The target is a DUF4258 domain-containing protein from Sphingomonadaceae, and the sequence shown may be one domain of it. The binder is a nanobody, a single antibody domain that meets its target mainly through three loops, CDR1, CDR2 and CDR3. Residues are numbered straight along each chain, not by an antibody scheme.

Target sequence: MIGTHYAVNAPMTNHALCRQQQRSIPQAVIDALLDFGERRPAGDGAESVYFTKRTWRRFASYVGVAVKGFERYRSCYVIEARDGTIVTAAFRH

Starting binder sequence: QVQLQESGGGLVQAGGSLRLSCAASGSISSITSMGWYRQAPGKEREFVAAIFSYRSTFYADSVKGRFTISRDNAKNTVYLQMNSLKPEDTAVYYCAVLRLSSSFQHYWGQGTQVTVSS

Folding the sequences together gives this model.
């Protein structure tokens, strides 16, 4: 059923939205990071959320061939503030 | 510790529609991704669709445009609306959920049969 589609992208600051758009990071990558990613403290209650080899493999195994074309985003990360707001979305080195 | 209850499978003519449901119960407080897989006789189980906590969706190419996944987080229920069904969609459909925990947990339903006659 195509019911009411909640507008449910993770909350993001205007800065993070601008960076996501500038870097062409799909929203699906942000959401996959939030569901599968490894988390590390980043100060002031914020967390850095990123893929490791293991967490990427879990994500890729879960969605199967639908991950095709997403491999370049393996180096993406987000910074999630204490209140759950995404304040950064970017690529790692 | 998660129980999955699937419903909505059945027999339908080609071109028809079905809506699958899967309700999760038990230790559900940290369910994240929910989705559907299918397995036809003699074939490997294949991914159909998933919907993540923040509602991004993924679809297998073979169902994109015909199937729609959605979820109701208040009921911990995932749905699959299947339109324009084809005989090749015939399979057992399995609900799948992920639960966030220290040991990353993946739960499967018992499966529900979908049969599409020509």
């Amino acid at each position: 059923m195509i019911g009411t589609h909640y507008a449910v992208n993770a909350p993001m600051t205007n800065h993070a939205l601008c960076r996501q758009q500038q870097r062409s990071i799909p929203q699906a990558v942000i959401d996959a990071l939030l569901d599968f990613g490894e988390r590390r403290p980043a100060g002031d209650g914020a967390e850095s959320v990123y893929f490791t080899k293991r967490t990427w493999r879990r994500f890729a195994s879960y969605v199967g061939v639908a991950v095709k074309g997403f491999e370049r985003y393996r180096s993406c990360y987000v910074i999630e503030a204490r209140d759950g707001t995404i304040v950064t979305a970017a690529f790692r080195h | 510790q998660v129980q999955l209850q699937e419903s909505g499978g059945g027999l339908v003519q080609a071109g028809g529609s079905l809506r699958l449901s899967c309700a999760a119960s038990g230790s559900i407080s940290s369910i994240t991704s929910m989705g559907w897989y299918r397995q036809a006789p003699g074939k490997e189980r294949e991914f159909v669709a998933a919907i993540f906590s923040y509602r991004s969706t993924f679809y297998a190419d073979s169902v994109k445009g015909r199937f729609t996944i959605s979820r109701d987080n208040a009921k911990n229920t995932v749905y699959l609306q299947m339109n324009s069904l084809k005989p090749e969609d015939t399979a057992v459909y399995y609900c799948a959920v992920l639960r966030l925990s220290s040991s990353f947990q993946h739960y499967w339903g018992q499966g529900t049969q979908v049969t599409v006659s020509s």

Structures and binding outcomes here all come from computer predictions; none is an experimental finding.

In its modelled pose, the starting design sits on a largely helical face of the target, beside loop residues near the target's start. CDR2 does much of the work. Binder Phe52 lies among target Asp31, Ala32, Asp35, Phe36, Phe59, Tyr62 and Val63, while binder Phe58 rests against Ala28, Phe59, Val63, Ala66 and Phe70. Binder Tyr54 covers Asn9, Ala10 and Leu34, and Ser53 and Ser56 hydrogen-bond to Asp35 and Asp31. From CDR1, Ser33 hydrogen-bonds to Tyr62. From CDR3, Leu98 touches Phe36 and Tyr62, and Phe104 touches Phe36 and Arg58. Framework residues Tyr37 and Phe47 add contacts around Tyr62, Val63 and Ala66.

Each design below changes one or two residues of the template, which is the best design so far. The starting design is the first template.

Y54I with F104I

How would you describe the combined impact of Y54I in CDR2 and F104I in CDR3 on binding?

Negative, most likely, by a plain margin, so the template stays. In the template, Tyr54 covers target Asn9, Ala10 and Leu34, and Phe104 lies against Phe36 and Arg58. The model does not place the variant reliably, so its new contacts cannot be read. Both substitutions remove an aromatic ring, which may cost contact area, but the pair does not show which one matters.

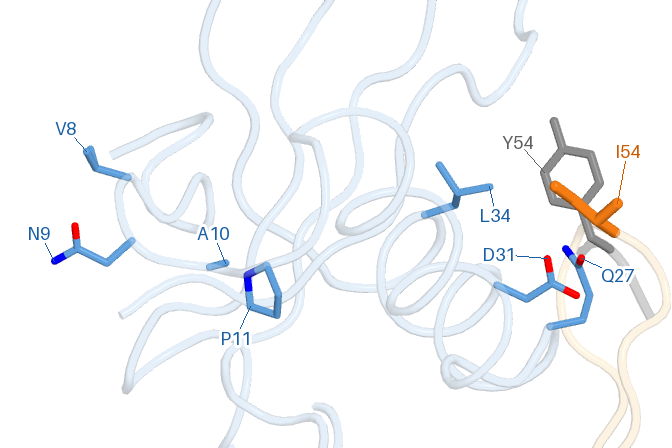
Close-up of Y54I, with the old side chain gray, the new one orange and target residues, including Asn9, Ala10 and Leu34, blue. These views use one predicted model apiece and draw its polar contacts as dashes; the text counts only contacts that most of the models share.

G35I with L98M

Quick question: do G35I in CDR1 and L98M in CDR3 together make the binder bind the target better?

No, it is predicted to bind worse, and the template is kept. Gly35 has only a faint contact with target Tyr62, while Leu98 rests on Phe36 and Tyr62. The variant's pose is too uncertain to show what replaces them. Isoleucine is much bulkier than glycine and may crowd this spot, though the effect of L98M cannot be separated from it.

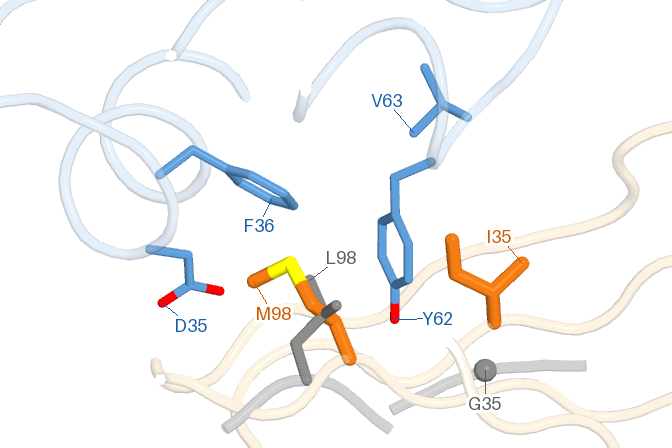
Close-up of L98M and G35I, with target Asp35, Phe36, Tyr62 and Val63 drawn.

L98S

Does L98S, in CDR3, improve predicted binding to the target?

No, it makes predicted binding worse, and the template does not change. This time Leu98 is altered alone. Its greasy side chain lies against target Phe36 and Tyr62, both aromatic. Serine is smaller and polar, so it probably offers them less apolar contact, although the model gives no dependable view of the new arrangement.

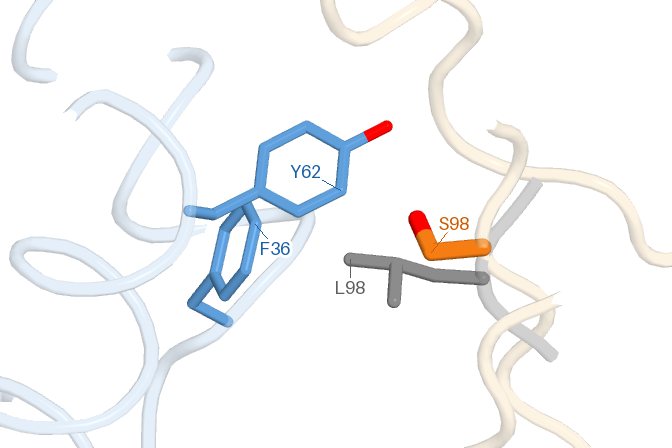
Close-up of L98S, with target Phe36 and Tyr62 drawn.

S33R with F104Y

Are S33R in CDR1 and F104Y in CDR3 expected to increase the affinity of the binder for the target?

No; a large decrease is expected, and the template stands. Ser33 is a small residue that hydrogen-bonds to target Tyr62 and touches it, while Phe104 contacts Phe36 and Arg58. The variant's own contacts are not resolved with any confidence. Arginine is far larger than serine and carries a charge, so it may not fit where Ser33 sat, but F104Y could also contribute.

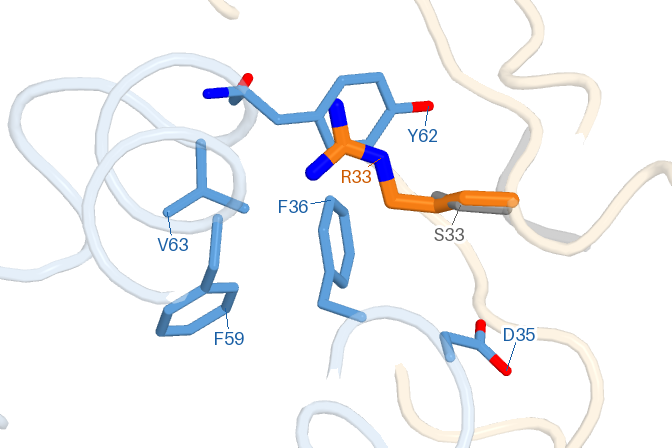
Close-up of S33R, laid onto the earlier design's pose, with target Asp35, Phe36, Phe59, Tyr62 and Val63 drawn.

T32D with Y59F

Are T32D in CDR1 and Y59F in CDR2 harmful or helpful to the complex with the target?

Harmful, according to the prediction, and plainly so; the template is unchanged. Thr32 rests against target Asp35, whereas Tyr59 has only a slight contact with Ala66. No trustworthy pose shows the new side chains in place. Aspartate at position 32 would bring a negative charge towards the negative Asp35, a likely source of repulsion, but Y59F is not tested separately.

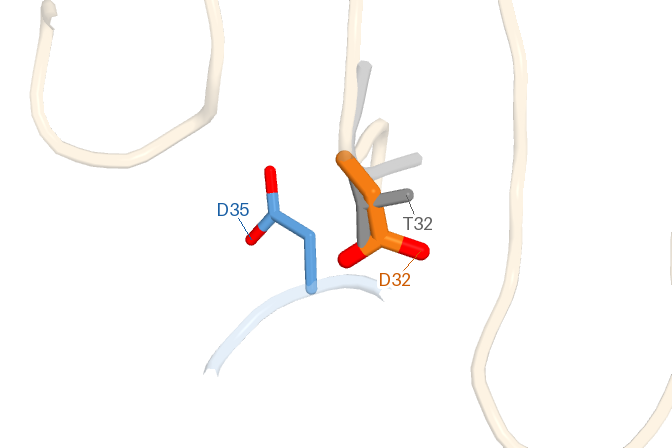
Close-up of T32D, with target Asp35 drawn.

S33T

A supervisor asks for a check: is the S33T version, changed in CDR1, a better binder than the template?

Yes, it is the better binder by a large predicted margin, and it becomes the new template. Ser33 hydrogen-bonds to target Tyr62. Thr33 instead hydrogen-bonds to Asp35 through both its side chain and its backbone, and it touches Phe36 as well as Tyr62. Threonine keeps serine's hydroxyl and adds a methyl group, which may account for the extra apolar contact. Binder Phe52 loses its contact with Tyr62, a cost that appears to be outweighed.

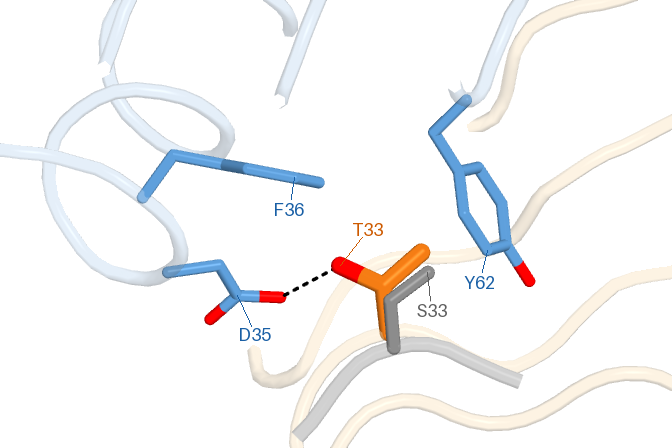
Close-up of S33T, with target Asp35, Phe36 and Tyr62 drawn.

F58V

How would you describe the impact of F58V, in CDR2, on binding?

Positive, most likely, and large; this design becomes the template. The contacts do not explain it. Phe58 touches target Ala28, Phe59, Val63, Ala66 and Phe70, while the smaller Val58 keeps only Phe70. Binder Arg55 also gives up a contact with Ala7. A shorter side chain may relieve crowding, but nothing in the contacts demonstrates that.

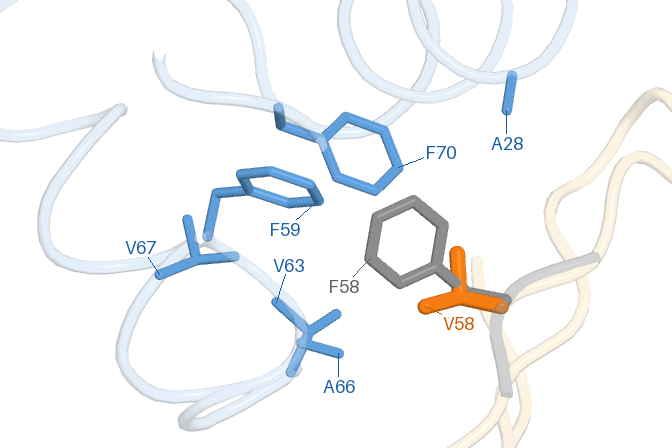
Close-up of F58V, with target Ala28, Phe59, Val63, Ala66, Val67 and Phe70 drawn.

S30G with S53R

Quick question: do S30G in CDR1 and S53R in CDR2 together make the binder bind the target better?

Yes, predicted binding goes up by a plain margin, and the pair is carried into the template. Ser53 already hydrogen-bonds to target Asp35 through its side chain and backbone. Arg53 keeps the backbone bond, forms a salt bridge with Asp35, hydrogen-bonds to the backbone of Leu34 and reaches Tyr6. Its positive charge suits Asp35, though it also lies near the like-charged Arg39. Gly30 makes only faint contact with Thr4 and Tyr6.

Elsewhere, binder Ile28 gains Met1, the backbone of Ile31 hydrogen-bonds to Tyr6, and Tyr54 also meets Tyr6. The two substitutions arrive together, so the gain cannot be assigned to Arg53 alone.

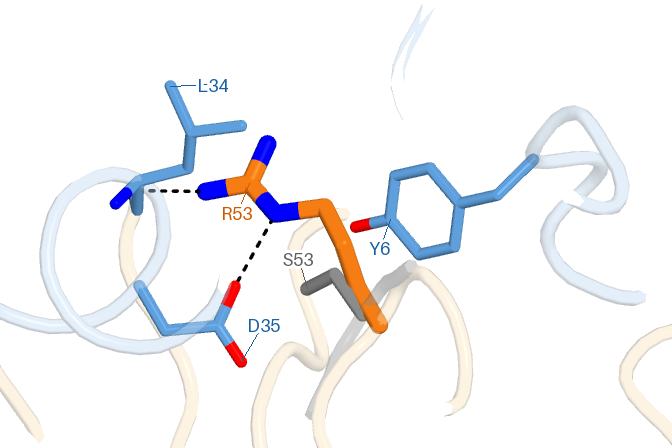
Close-up of S53R, with target Tyr6, Leu34 and Asp35 drawn.

I28T with F104Y

Do I28T in CDR1 and F104Y in CDR3 improve binding to the target?

No, the pair is predicted to be roughly neutral, and the template remains. Ile28 touches target Met1, and Thr28 loses that contact. Tyr104 still lies against Phe36 and Arg58, as Phe104 does; it keeps the aromatic ring, which may be why little changes there. Binder Asn73 loses a backbone hydrogen bond with Thr4, and Asn76 loses its contact with Gly3, yet the predicted total hardly moves.

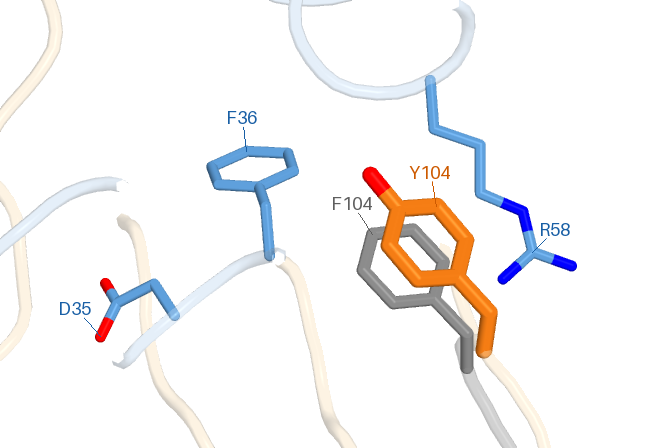
Close-up of F104Y, with target Asp35, Phe36 and Arg58 drawn.

F104L

Is F104L, in CDR3, expected to increase the affinity of the binder for the target?

No; no real change is expected, so the template stays. Leu104 still meets target Phe36 and Arg58, the same two residues that Phe104 touches. Leucine lacks the ring but remains apolar, which may be enough here. The contacts of binder Asn73 with Thr4 and Asn76 with Gly3 disappear without a clear predicted penalty.

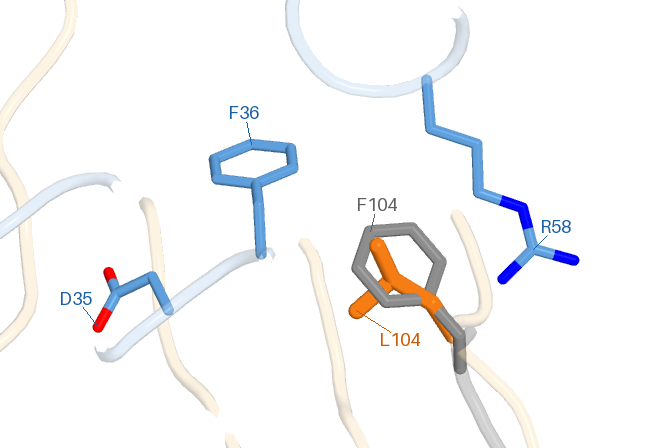
Close-up of F104L, with target Asp35, Phe36 and Arg58 drawn.

F104D

Is F104D, in CDR3, harmful or helpful to the complex with the target?

Neither; it is predicted to be roughly neutral, and the template is retained. Phe104 lies against target Phe36 and Arg58. Asp104 gives up that packing and forms a salt bridge with Arg58, a natural match of opposite charges. The new attraction may roughly offset the lost apolar contact. Binder Ile28 also loses its contact with Met1.

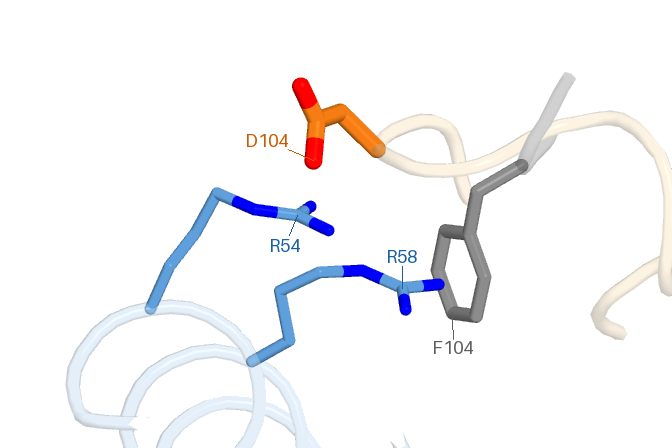
Close-up of F104D, the old binder laid onto the new pose, with target Arg54 and Arg58 drawn.

Y54V with S56E

A supervisor asks for another check: is the version with Y54V and S56E, both in CDR2, a better binder than the template?

No, it is a far poorer binder by prediction, and the template holds. In the template, Tyr54 spans target Tyr6, Ala7, Asn9, Ala10, Pro11 and Leu34; Val54 touches only Asp31. Ser56 hydrogen-bonds to Asp31 through both side chain and backbone, while Glu56 keeps only the backbone bond and adds contact with Gln27. The whole pose shifts, and binder residues 28, 31 and 53 lose contacts with Met1 or Tyr6.

Valine is much smaller than tyrosine, which fits the lost coverage. Glutamate also brings a negative charge near Asp31, so either substitution could be responsible.

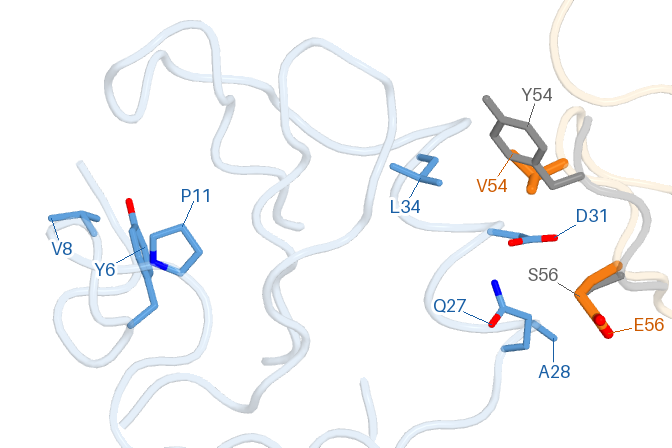
Close-up of Y54V and S56E, with target residues including Tyr6, Pro11, Gln27, Asp31 and Leu34 drawn.

S29F with F104Y

How would you describe the combined impact of S29F in CDR1 and F104Y in CDR3 on binding?

Negligible, most likely, and the template does not change. Ser29 has no lasting contact with the target, and Phe29 only grazes Gly3 and Thr4, so its added bulk seems to find little to hold. Tyr104 keeps Arg58 but loses Phe36. Binder Asn73 and Asn76 also lose their links to Thr4, and Asn76 its contact with Gly3, again with little predicted effect.

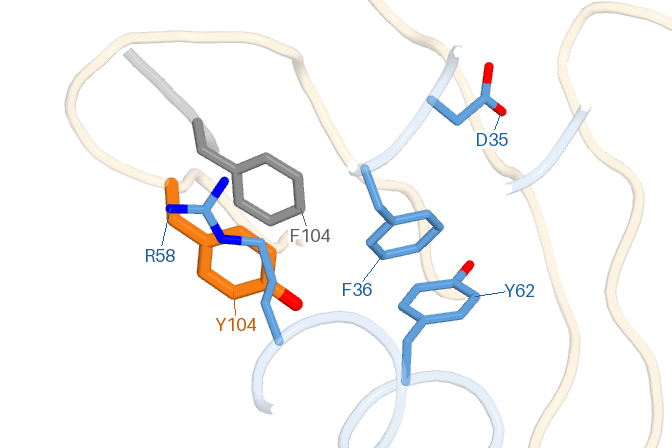
Close-up of F104Y, with target Asp35, Phe36, Arg58 and Tyr62 drawn.

F52L with Y54K

Quick question: do F52L and Y54K, both in CDR2, together make the binder bind the target better?

No, it is predicted to bind worse, by a plain margin, so the template stays. Phe52 lies among target Asp31, Ala32, Asp35, Phe36 and Phe59; Leu52 loses the two phenylalanines. Tyr54 covers six target residues, but Lys54 holds only Leu34. Losing two aromatic rings probably weakens the apolar contact, though the pair does not divide the blame. Binder Phe47 gains Tyr62, while the contacts of residues 28, 31 and 53 with Met1 and Tyr6 are lost.

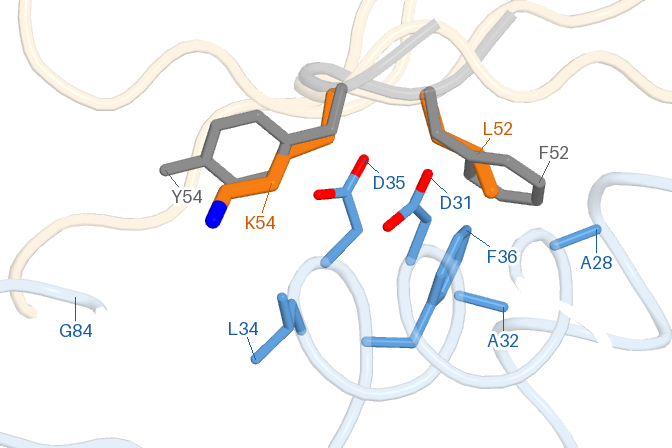
Close-up of F52L and Y54K, with target residues including Asp31, Ala32, Leu34, Asp35 and Phe36 drawn.

F104W

Does F104W, in CDR3, improve binding to the target?

No, the model rates it roughly neutral, and the template is kept. Trp104 retains contact with target Phe36 and Arg58 and adds Asp35, as a larger side chain may do. Against that, binder Ile28 loses Met1, Asn73 loses its backbone bond with Thr4, and Asn76 loses Gly3. Gains and losses seem to balance.

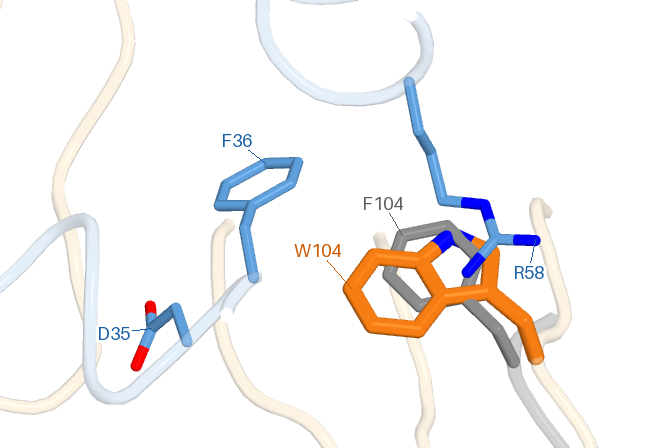
Close-up of F104W, with target Asp35, Phe36 and Arg58 drawn.

T33S

Is T33S, in CDR1, expected to increase the affinity of the binder for the target?

No; a large decrease is expected, and the template keeps Thr33. Ser33 still makes both hydrogen bonds to target Asp35 and still touches Tyr62, but it loses Phe36. The missing methyl group is the likely reason for that local loss. Further away, binder Ile28 loses Met1, and Ile31 and Arg53 lose Tyr6, while Met34 gains a backbone hydrogen bond to Tyr62. Keeping the hydrogen bonds to Asp35 is evidently not enough in the model.

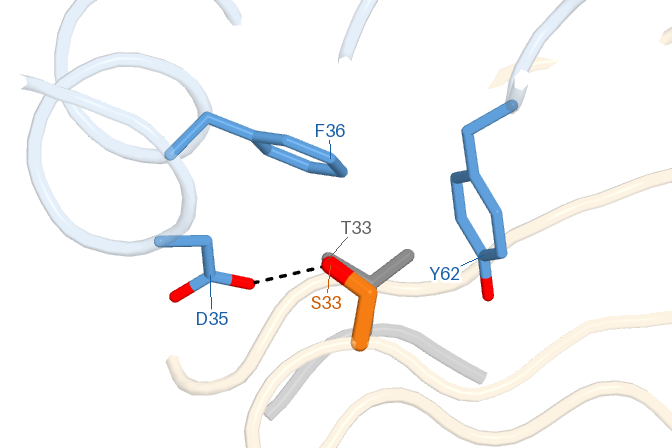
Close-up of T33S, with target Asp35, Phe36 and Tyr62 drawn.

F52R with Y59I

Are F52R and Y59I, both in CDR2, harmful or helpful to the complex with the target?

Harmful, by a large predicted margin; the template is unchanged. Phe52 sits against target Asp31, Ala32, Asp35, Phe36 and Phe59, whereas Tyr59 only just meets Ala66. The variant has no pose firm enough to interpret. Arginine could in principle attract the two aspartates, but it gives up an apolar ring beside Ala32, Phe36 and Phe59, which may cost more. Y59I remains a possible contributor.

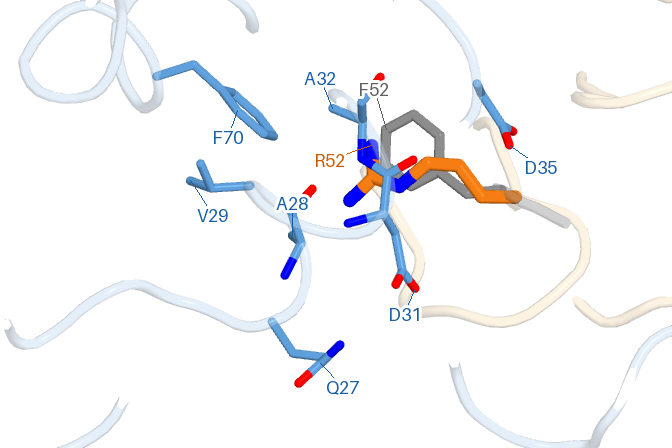
Close-up of F52R, laid onto the earlier design's pose, with target residues including Asp31, Ala32 and Asp35 drawn.

F52Y

One more check for the supervisor: is the F52Y version, changed in CDR2, a better binder than the template?

No, it is predicted to be a far poorer binder, and the template stays. Tyr52 keeps every target contact of Phe52 and adds Ala28, so its own contacts do not explain the drop. Tyrosine differs from phenylalanine only by a polar hydroxyl, which may be unwelcome at this spot. Binder Phe47 gains Tyr62, but Ile28 loses Met1, and Ile31 and Arg53 lose Tyr6.

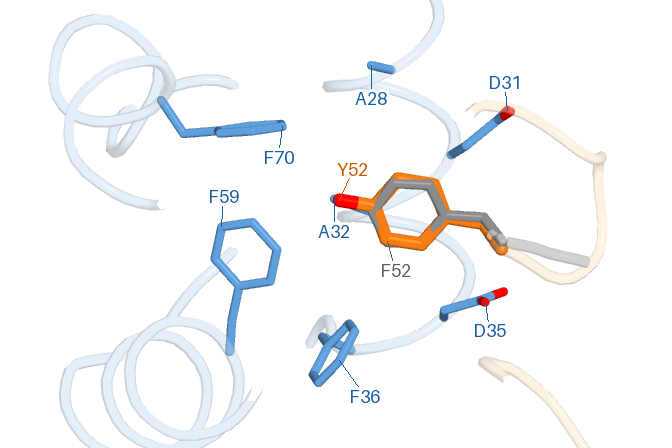
Close-up of F52Y, with target residues including Ala28, Asp31, Asp35, Phe36 and Phe59 drawn.

F104I

How would you describe the impact of F104I, in CDR3, on binding when it is made alone?

Negligible, most likely, so the template is not replaced. Ile104 touches the same target residues as Phe104, Phe36 and Arg58, and being apolar it may serve much the same role. Binder Ile28 loses Met1 and Asn76 loses Gly3, with no clear predicted cost.

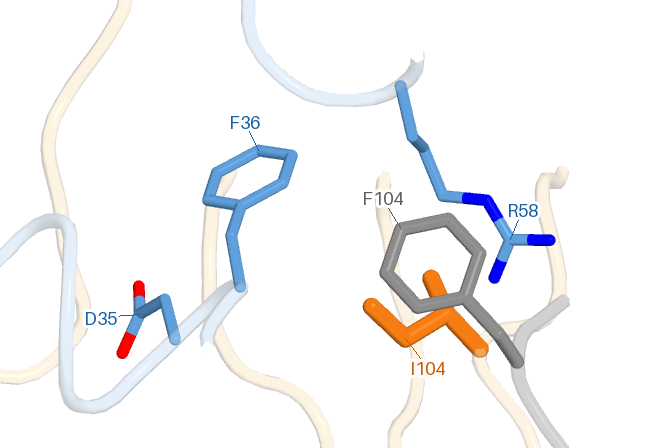
Close-up of F104I, with target Asp35, Phe36 and Arg58 drawn.

The overall best

The best design overall is the template left standing: the starting binder with S33T, F58V, S30G and S53R. It is predicted to bind far better than the start, and its modelled interface is confident.

Final binder sequence: QVQLQESGGGLVQAGGSLRLSCAASGSISGITTMGWYRQAPGKEREFVAAIFRYRSTVYADSVKGRFTISRDNAKNTVYLQMNSLKPEDTAVYYCAVLRLSSSFQHYWGQGTQVTVSS

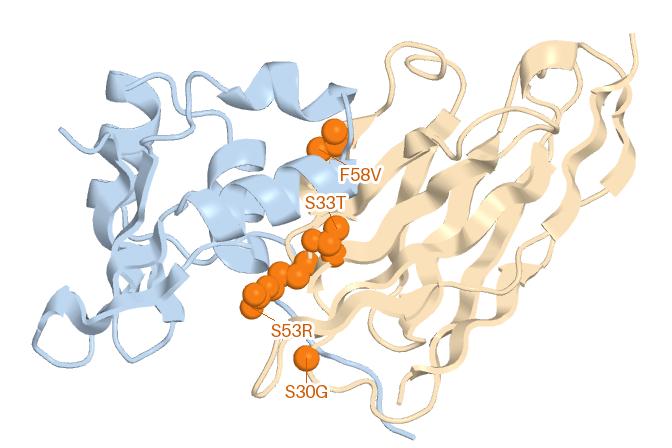
The whole final complex, with the target pale blue, the binder pale orange and the side chains that differ from the start shown as orange spheres.

What this target wants from a binder

The predictions favor a CDR2 that presents an apolar aromatic ring at position 52, facing target Asp31, Ala32, Asp35, Phe36 and Phe59. Phenylalanine is the best residue tried there. Tyrosine alone is far worse, and leucine and arginine fail in pairs. Position 54 seems to want the broad ring of tyrosine across Leu34 and the loop from Tyr6 to Pro11; isoleucine, valine and lysine all accompany losses, though never alone.

Position 33 wants threonine, small enough to fit, with a hydroxyl for Asp35 and a methyl group near Phe36. Serine is much worse in a direct swap, and arginine does badly alongside another substitution. At position 98, leucine suits Phe36 and Tyr62 better than serine; methionine is tested only beside G35I.

Positive charge at position 53 looks useful against Asp35, although S30G shares that gain. Negative charge near Asp35 or Asp31 looks risky, as at positions 32 and 56, but both cases are paired. Valine beats phenylalanine at position 58 for reasons the contacts do not show, a reminder that more contact does not always mean stronger predicted binding.

Position 104 is forgiving in the later template: leucine, isoleucine, tryptophan and aspartate alone, and tyrosine in pairs, all leave predicted binding about level. Effort is better spent preserving residues 33, 52, 54 and 98 than refining that site.